Substitutions in a minibinder against a GST N-terminal domain-containing protein

The target was a GST N-terminal domain-containing protein from Peronosporaceae.

Target sequence: MSTPAPLPQLYIYDHCPFCCRARVALGLKQVKYDVLFLANHDEATPIALVGSKQAPILVPVGEKPFPESWDIVSYVDTHYGGAPILKEASGREDLGKWIDTAMPLLVTLYLPRFHAAPLPEFTLRESRDYFKAKKEKSFGSFSDNIAKSPELVAQVNQLLLQLEPMLHSNHSVNAELSYDDLDLFGRLRGLTLVKGVEWPAKVRAFLEFFSEAGDVPLYDNVVKI

Starting binder sequence: MNVHGIDIEFKGIVEGQEKIRNAILKQLFKAIFKGVSEEELEKKKEKLIKKYNVESITITYER

Modelled complex:
Amino acid sequence: MSTPAPLPQLYIYDHCPFCCRARVALGLKQVKYDVLFLANHDEATPIALVGSKQAPILVPVGEKPFPESWDIVSYVDTHYGGAPILKEASGREDLGKWIDTAMPLLVTLYLPRFHAAPLPEFTLRESRDYFKAKKEKSFGSFSDNIAKSPELVAQVNQLLLQLEPMLHSNHSVNAELSYDDLDLFGRLRGLTLVKGVEWPAKVRAFLEFFSEAGDVPLYDNVVKI
Amino acid sequence: MNVHGIDIEFKGIVEGQEKIRNAILKQLFKAIFKGVSEEELEKKKEKLIKKYNVESITITYER
Repeated sequence: MSTPAPLPQLYIYDHCPFCCRARVALGLKQVKYDVLFLANHDEATPIALVGSKQAPILVPVGEKPFPESWDIVSYVDTHYGGAPILKEASGREDLGKWIDTAMPLLVTLYLPRFHAAPLPEFTLRESRDYFKAKKEKSFGSFSDNIAKSPELVAQVNQLLLQLEPMLHSNHSVNAELSYDDLDLFGRLRGLTLVKGVEWPAKVRAFLEFFSEAGDVPLYDNVVKI
Repeated sequence: MNVHGIDIEFKGIVEGQEKIRNAILKQLFKAIFKGVSEEELEKKKEKLIKKYNVESITITYER
């Protein structure tokens, strides 16, 4: 009649860059945990847990649930797997400018592709409909944004070439492992759904390293559009 | 292959239903992201039906 010891629980959307931060932190610290996929239209579950619709949400064993991806990363780094291993974000101006330039293009490419992809948050039609309705209101028609893809991909490919020399190594943004690594991984992963992306070798190696470290699959084998 | 939906039917009211759903989804999506064939995914589904004693798992495929 024994039951397994309880594990920390992480509530996520698979596609979410903020959820990727938490997943990579847990992987780097070699934490055993339960992943719980939220249906994208589910407001009741996150509201009951933390008072608002958001992800990720961590529920440590015997502790109250809490949100905010960087708070989760900090908690994971300090409470699991021995001594902390992550340096704080560097504040690098070059990286910040790159991110500010890239993110509007990335979001435009990502949202229609997340909607179309085989993701656990979209196993129910209600979740696909909810996501499309909500995101199109803020970011425009998915079909129009798909039509822009050749132009946007060309720009993204140039941005990836610019990013490559900013990386310290094949597995780090800076000399030491830091919050910048988790942030960049989460921002870039969605590009593996995008047809025509040309990965510079160092950027691709970085992406693969953190995918493996965090047990966060890349979308290489999902149909790209 | 593009998976459009996954419907998991339980045998009545089952305690721990959300934990079981998440365990099934985790294993199915790990296979999907590895790019296994539709045949391999259907075999995985049948094993999960037995393992978790659910009534059925229906995978909807679209292109």

None of these binders was made or assayed; all structures and binding effects were predicted.

1. Following Phe29→Ile and Phe33→Asp, the binder was predicted to bind far less tightly than the starting sequence, which served as the first template (the best design so far). Both rings projected from binder helix 1: Phe29 covered target Pro118, Leu119, Pro120 and Thr123, while Phe33 met target Asp14, Leu119, Pro217, Tyr219 and Val222. The variant could not be placed reliably. Removing both rings and bringing a carboxylate into a largely nonpolar site near target Asp14 were plausible causes.

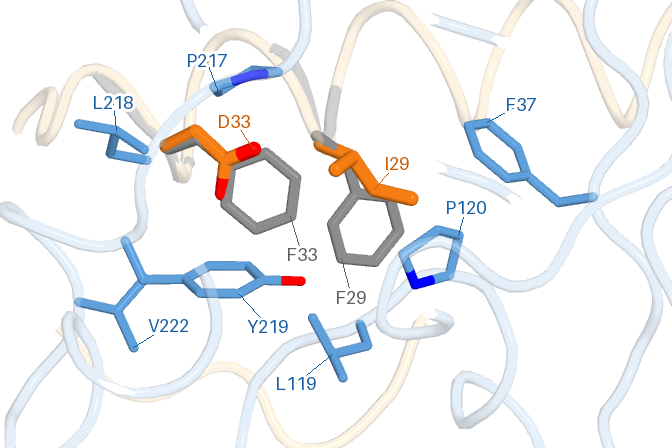
Phe29→Ile and Phe33→Asp laid onto the template pose, with old side chains gray, new ones orange and target residues, including Leu119, Pro120, Pro217 and Tyr219, blue. The close-ups each come from a single predicted structure, whose polar contacts are dashed; the description keeps to bonds found in a majority of the models.

2. Under Ile6→Met and Phe29→Leu, predicted binding was far worse. Ile6, in binder strand 1, had rested against target Thr123 and shared a backbone hydrogen bond with it. In a shifted pose, Met6 instead contacted target Pro118 and Arg128, and Leu29 retained only target Pro120. New salt bridges, from binder Asp7 and Glu62 to target Arg128 and Arg125 respectively, evidently did not compensate.

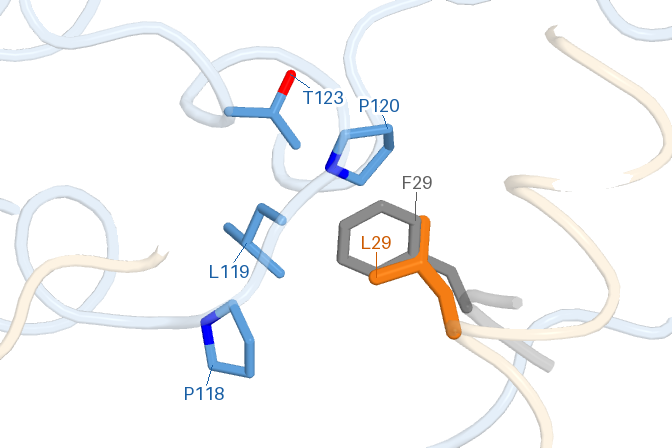
Phe29→Leu beside target Pro118, Leu119, Pro120 and Thr123.

3. The Leu25→Phe, Ile32→Ser variant was set against the template, and its computed binding was markedly inferior. Within helix 1, Leu25 had grazed target Phe37 and Thr123, and Ile32 had leaned on target Pro118. No dependable pose emerged, so crowding by the larger ring and loss of nonpolar contact with serine remained conjectures.

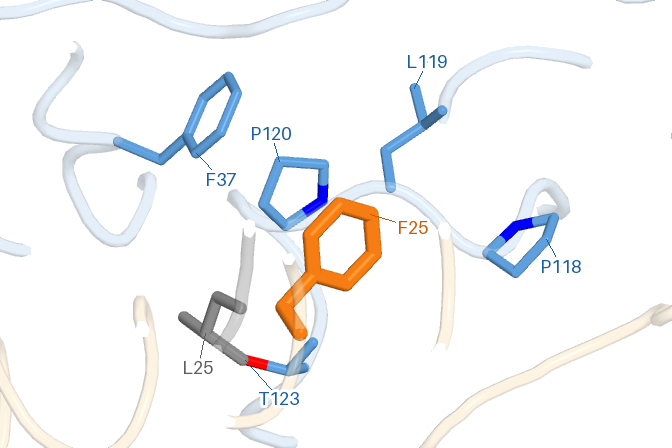
Leu25→Phe with target Phe37, Pro120 and Thr123.

4. When the binder took on Leu25→Glu and Lys34→Tyr, its modelled engagement was severely impaired. Its position on the target became uncertain. Glutamate may have been costly to desolvate near target Phe37. Lys34 had bonded to target Asn221 through its backbone, which tyrosine could in principle also do.

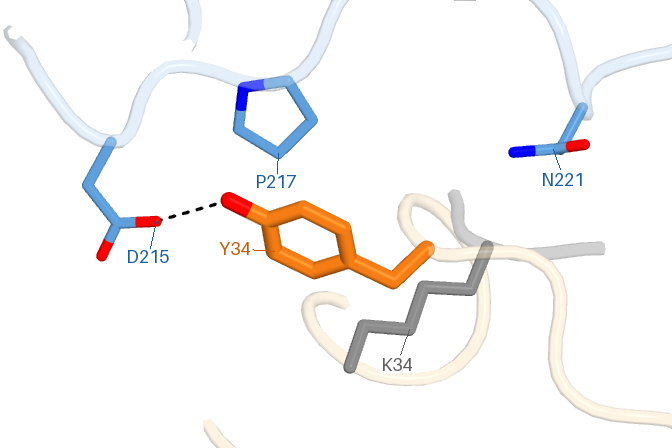
Lys34→Tyr near target Asp215, Pro217 and Asn221.

5. Following His4→Leu and Lys19→Leu, the binder was predicted to bind more tightly, and this design became the template. Leu4, in strand 1, kept the backbone hydrogen bond to target Arg128 but lost histidine's packing there. In helix 1, Lys19 had scarcely reached target Asp34, whereas Leu19 lay against target Asp34 and Leu36, suggesting a better nonpolar fit to that strand. Binder Leu25 also settled on target Phe37 and binder Lys30 formed a salt bridge with target Asp215, although binder Phe33 lost its backbone bond to target Asn221.

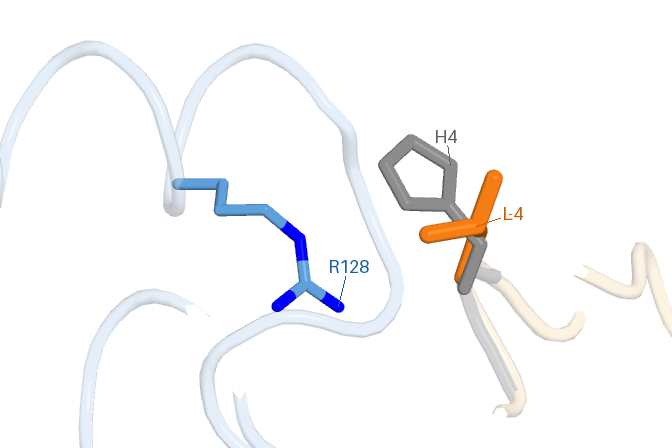
His4→Leu beside target Arg128.

6. Under Lys30→Arg and Phe33→Tyr, predicted binding was better, and both substitutions were carried forward. Arg30 maintained the salt bridge to target Asp215. Tyr33 gave up contact with target Asp14 and Leu119 but stayed against Pro217, Tyr219 and Val222. It also hydrogen-bonded to the backbone of target Pro118 and regained the bond from its own backbone to target Asn221. A ring bearing a hydroxyl probably suited this nonpolar site with an available backbone partner, though neither substitution was examined alone.

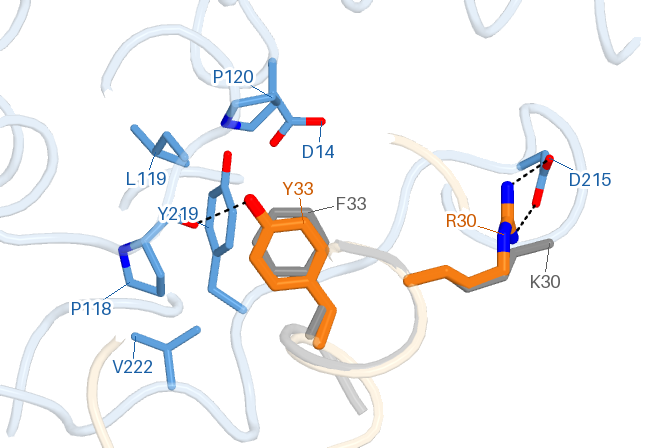
Lys30→Arg and Phe33→Tyr with target Pro118, Asp215, Tyr219 and Val222.

7. The Asn2→Phe, Ile32→Tyr variant was compared with the template, and its predicted binding was greatly inferior. Asn2, in the binder's N-terminal loop, had hydrogen-bonded to the backbone of target Ala116; Phe2 instead lay on target Pro118 and Val223. Tyr32 still contacted target Pro118, but binder Ile6 lost both its packing and its backbone bond with target Thr123. Two bulky rings around one proline may have displaced the binder strand.

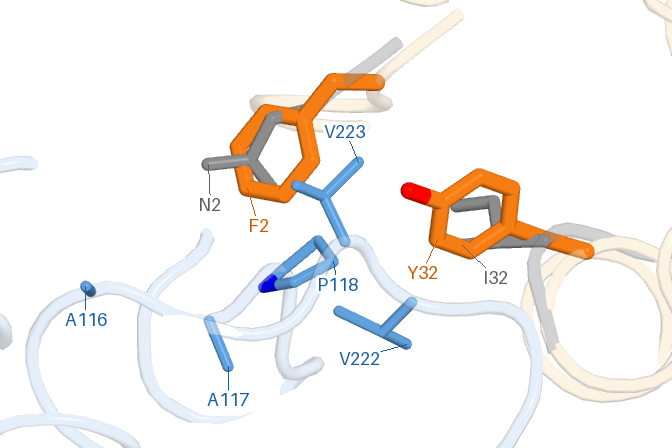
Asn2→Phe and Ile32→Tyr with target Ala116, Pro118 and Val223.

8. With Asn22→Leu and Tyr33→Ile, engagement was expected to be strongly impaired. Asn22, in helix 1, had touched target Leu36 and hydrogen-bonded to the backbone of target Phe37. No reliable complex was obtained, but neither new side chain could form hydrogen bonds, and isoleucine lacked the broad ring of Tyr33, so two attachment points may have weakened together.

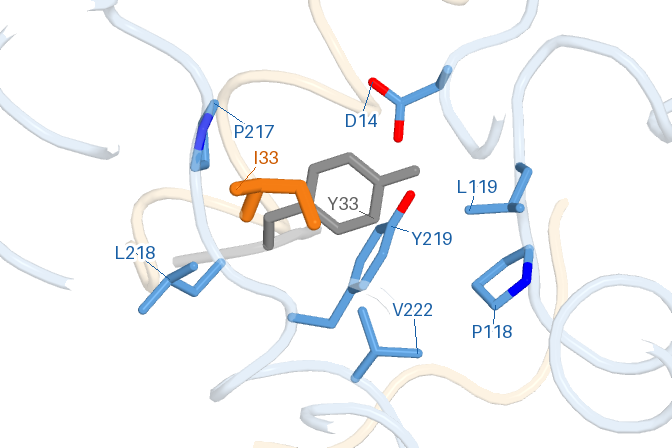
Tyr33→Ile with target Pro118, Pro217, Tyr219 and Val222.

9. Following Asn22→Ser and Thr60→Glu, tighter binding was predicted, and the design became the new template. Ser22 preserved asparagine's contacts with target Leu36 and the Phe37 backbone. Binder Leu25 gained packing against target Pro120 and Thr123, as did binder Lys26 against target Phe37, suggesting that the smaller serine let the helix sit closer. Position 60, in binder strand 2, had no persistent target contact before or after, although a contribution from glutamate could not be excluded.

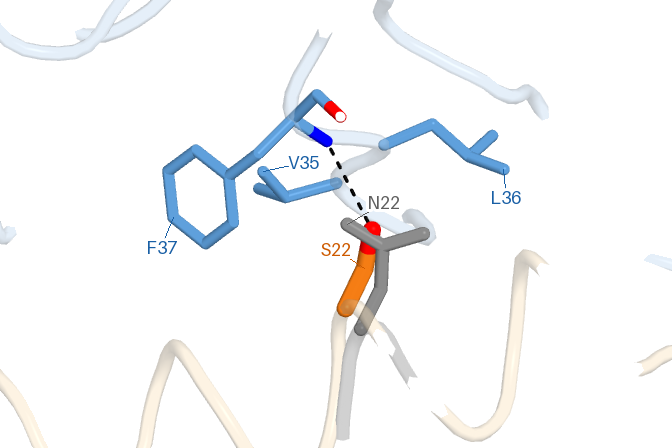
Asn22→Ser beside target Val35, Leu36 and Phe37.

10. Under the reversions Ser22→Asn and Tyr33→Phe, computed binding was worse. Asn22 made the same contacts as serine, yet binder Leu25 withdrew from target Pro120 and Thr123, consistent with a size preference at position 22. Phe33 recovered contact with target Asp14 and Leu119 but lost target Val222 and the hydrogen bonds to Pro118 and Asn221.

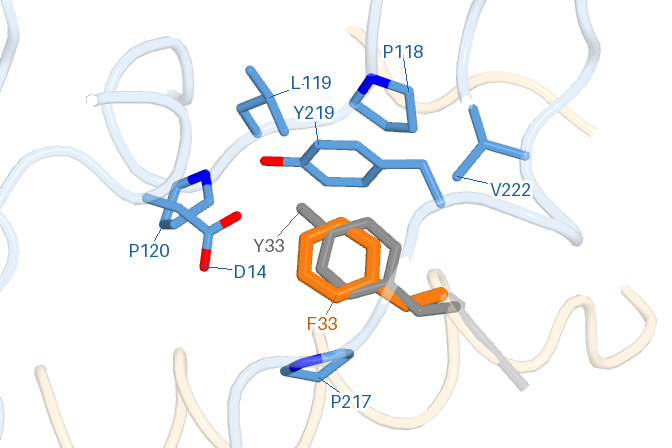
Tyr33→Phe with target Asp14, Pro118, Leu119 and Tyr219.

11. The Phe29→Thr, Gly35→Lys variant was set against the template, and its modelled binding was inferior. Of the four target residues under Phe29, the small threonine reached only Pro120. Binder Leu25 lost target Phe37 and Thr123, and binder Asn2 lost its bond to target Ala116. Closer contact between the binder loop at position 35 and target Asn221, and a new hydrogen bond from binder Tyr33 to target Asp14, apparently fell short of offsetting these losses.

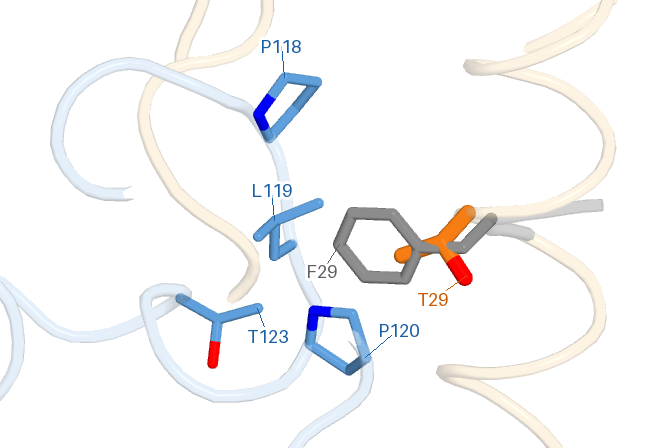
Phe29→Thr beside target Pro118, Leu119, Pro120 and Thr123.

12. When the binder took on Lys26→Asn and Lys34→Gln, its predicted engagement was roughly preserved, and the template was left unchanged. Asn26 rested on target Phe37 as lysine had, while Gln34 only brushed target Asn221, without the former backbone bond. Neither positive charge appeared essential.

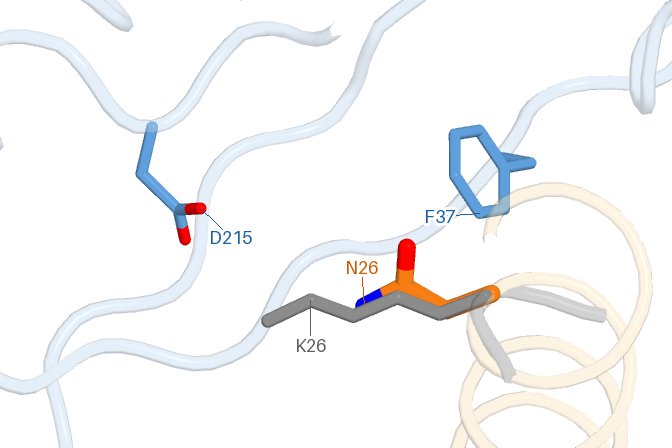
Lys26→Asn with target Phe37 and Asp215.

13. Following Asn2→Asp and Ser22→Gln, the binder was predicted to bind much less tightly. Asp2 lost the bond to the target Ala116 backbone, plausibly because it lacked asparagine's amide donor. Gln22 kept serine's contacts and added packing against target Phe37, but binder Leu25 lost target Phe37, Pro120 and Thr123. The longer side chain may have propped the helix away from the surface.

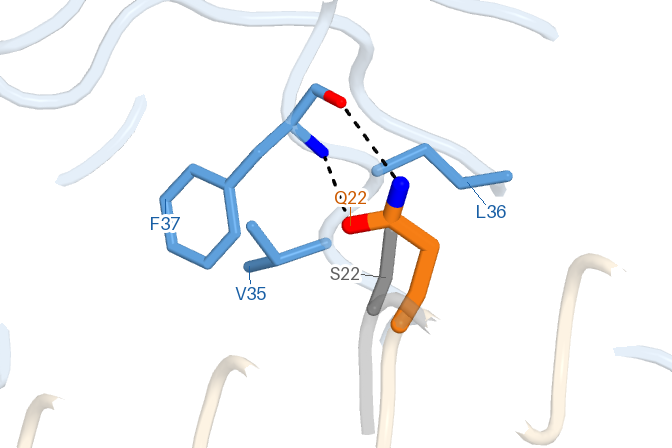
Ser22→Gln beside target Val35, Leu36 and Phe37.

14. Under Asn2→Leu and Tyr33→Met, modelled binding was far worse. Leu2 found no lasting contact to replace the bond to target Ala116. Met33 retained target Pro217, Tyr219 and the backbone bond to Asn221, but lost target Val222 and the hydrogen bond to Pro118. Hydrophobicity alone seemed insufficient at one or both positions.

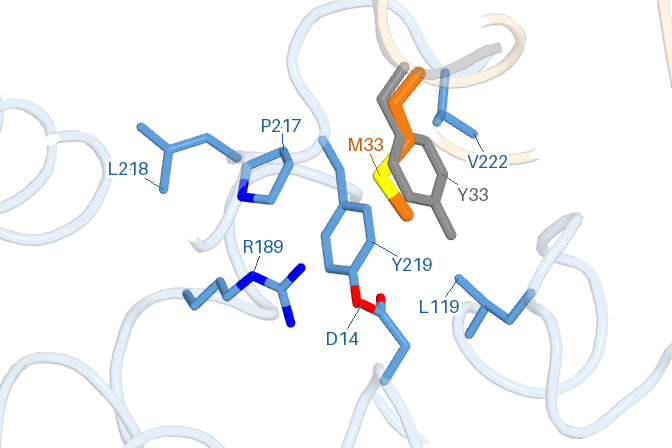
Tyr33→Met with target Leu119, Pro217, Tyr219 and Val222.

15. The Gly16→Asn, Ser37→Thr variant was compared with the template, and its predicted binding was essentially indistinguishable. Both positions lay in binder loops and had no sustained target contact with either old or new residues, which probably explained the tolerance. Neither substitution was kept.

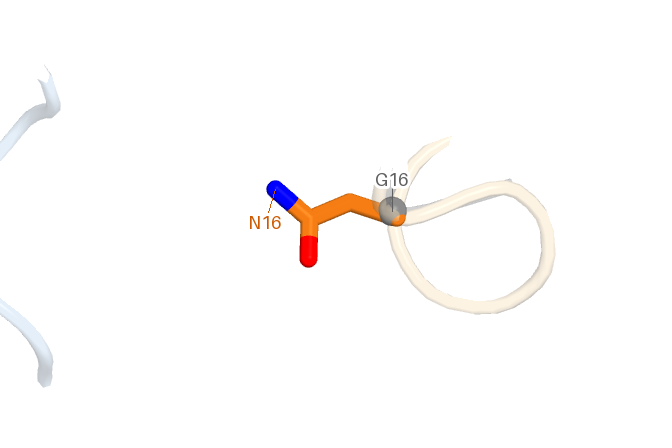
Gly16→Asn, with no target residue near enough to be drawn.

16. With Met1→Ile and Tyr33→Ile, engagement was expected to be severely impaired. Ile1 lost methionine's marginal contact with target Val223, and Ile33 retained only target Tyr219. The pose shifted, breaking the hydrogen bonds from binder Asn2, Leu4 and Ile6 to target Ala116, Arg128 and Thr123, respectively. As in design 2, a new salt bridge between binder Asp7 and target Arg128 did not make up the difference. Loss of the tyrosine was the likelier cause, given how little Met1 had touched.

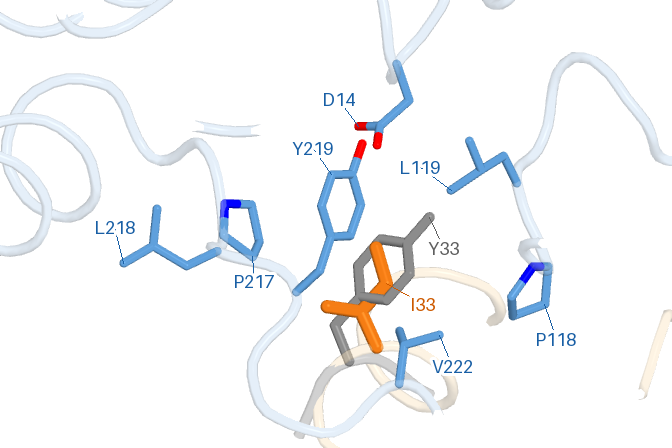
Tyr33→Ile with target Pro118, Leu119, Pro217 and Tyr219.

Design 9 was the best overall, with a confidently modelled interface and far better predicted binding than the starting binder. It carried His4→Leu, Lys19→Leu, Asn22→Ser, Lys30→Arg, Phe33→Tyr and Thr60→Glu.

Final binder sequence: MNVLGIDIEFKGIVEGQELIRSAILKQLFRAIYKGVSEEELEKKKEKLIKKYNVESITIEYER

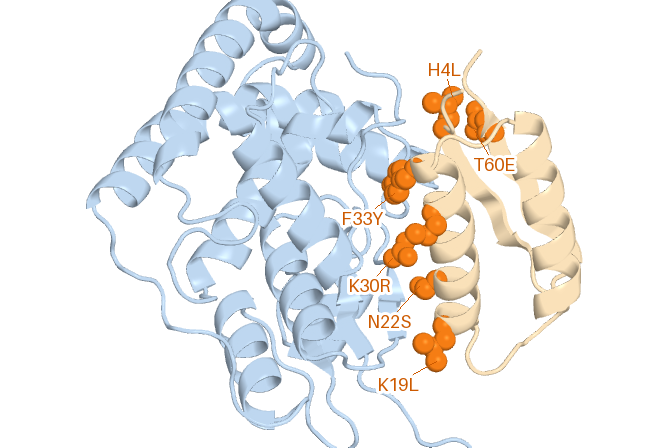
The whole final complex, with the target pale blue, the binder pale orange and side chains differing from the start shown as orange spheres.

Because substitutions were made in pairs, preferences at single positions were inferred. The predictions favored a binder helix anchored by two aromatic residues: Phe29 over the target loop from Pro118 to Thr123, and Tyr33 against target Pro217, Tyr219 and Val222, with a hydrogen bond to the Pro118 backbone. Facing the target strand from Asp34 to Phe37, they favored nonpolar leucines at binder positions 19 and 25 and a small hydrogen-bonding serine at 22. Binder Ile32 on target Pro118 and a positive residue at 30 opposite target Asp215 completed this face, although binder Arg30 also lay near the like charge of target Arg23. At the binder's N-terminus, they favored keeping Asn2 bonded to target Ala116, and the backbone of residues 3, 4 and 6 bonded to target Arg128 and Thr123.

Binder positions 16, 26, 34, 37 and 60 tolerated the polar replacements tried. The predictions disfavored designs with nonaromatic residues at 29 or 33, side chains larger than serine at 22, or replacements of Asn2, Leu25 or Ile32, as well as shifted poses that traded the backbone pairing with target Thr123 for new salt bridges.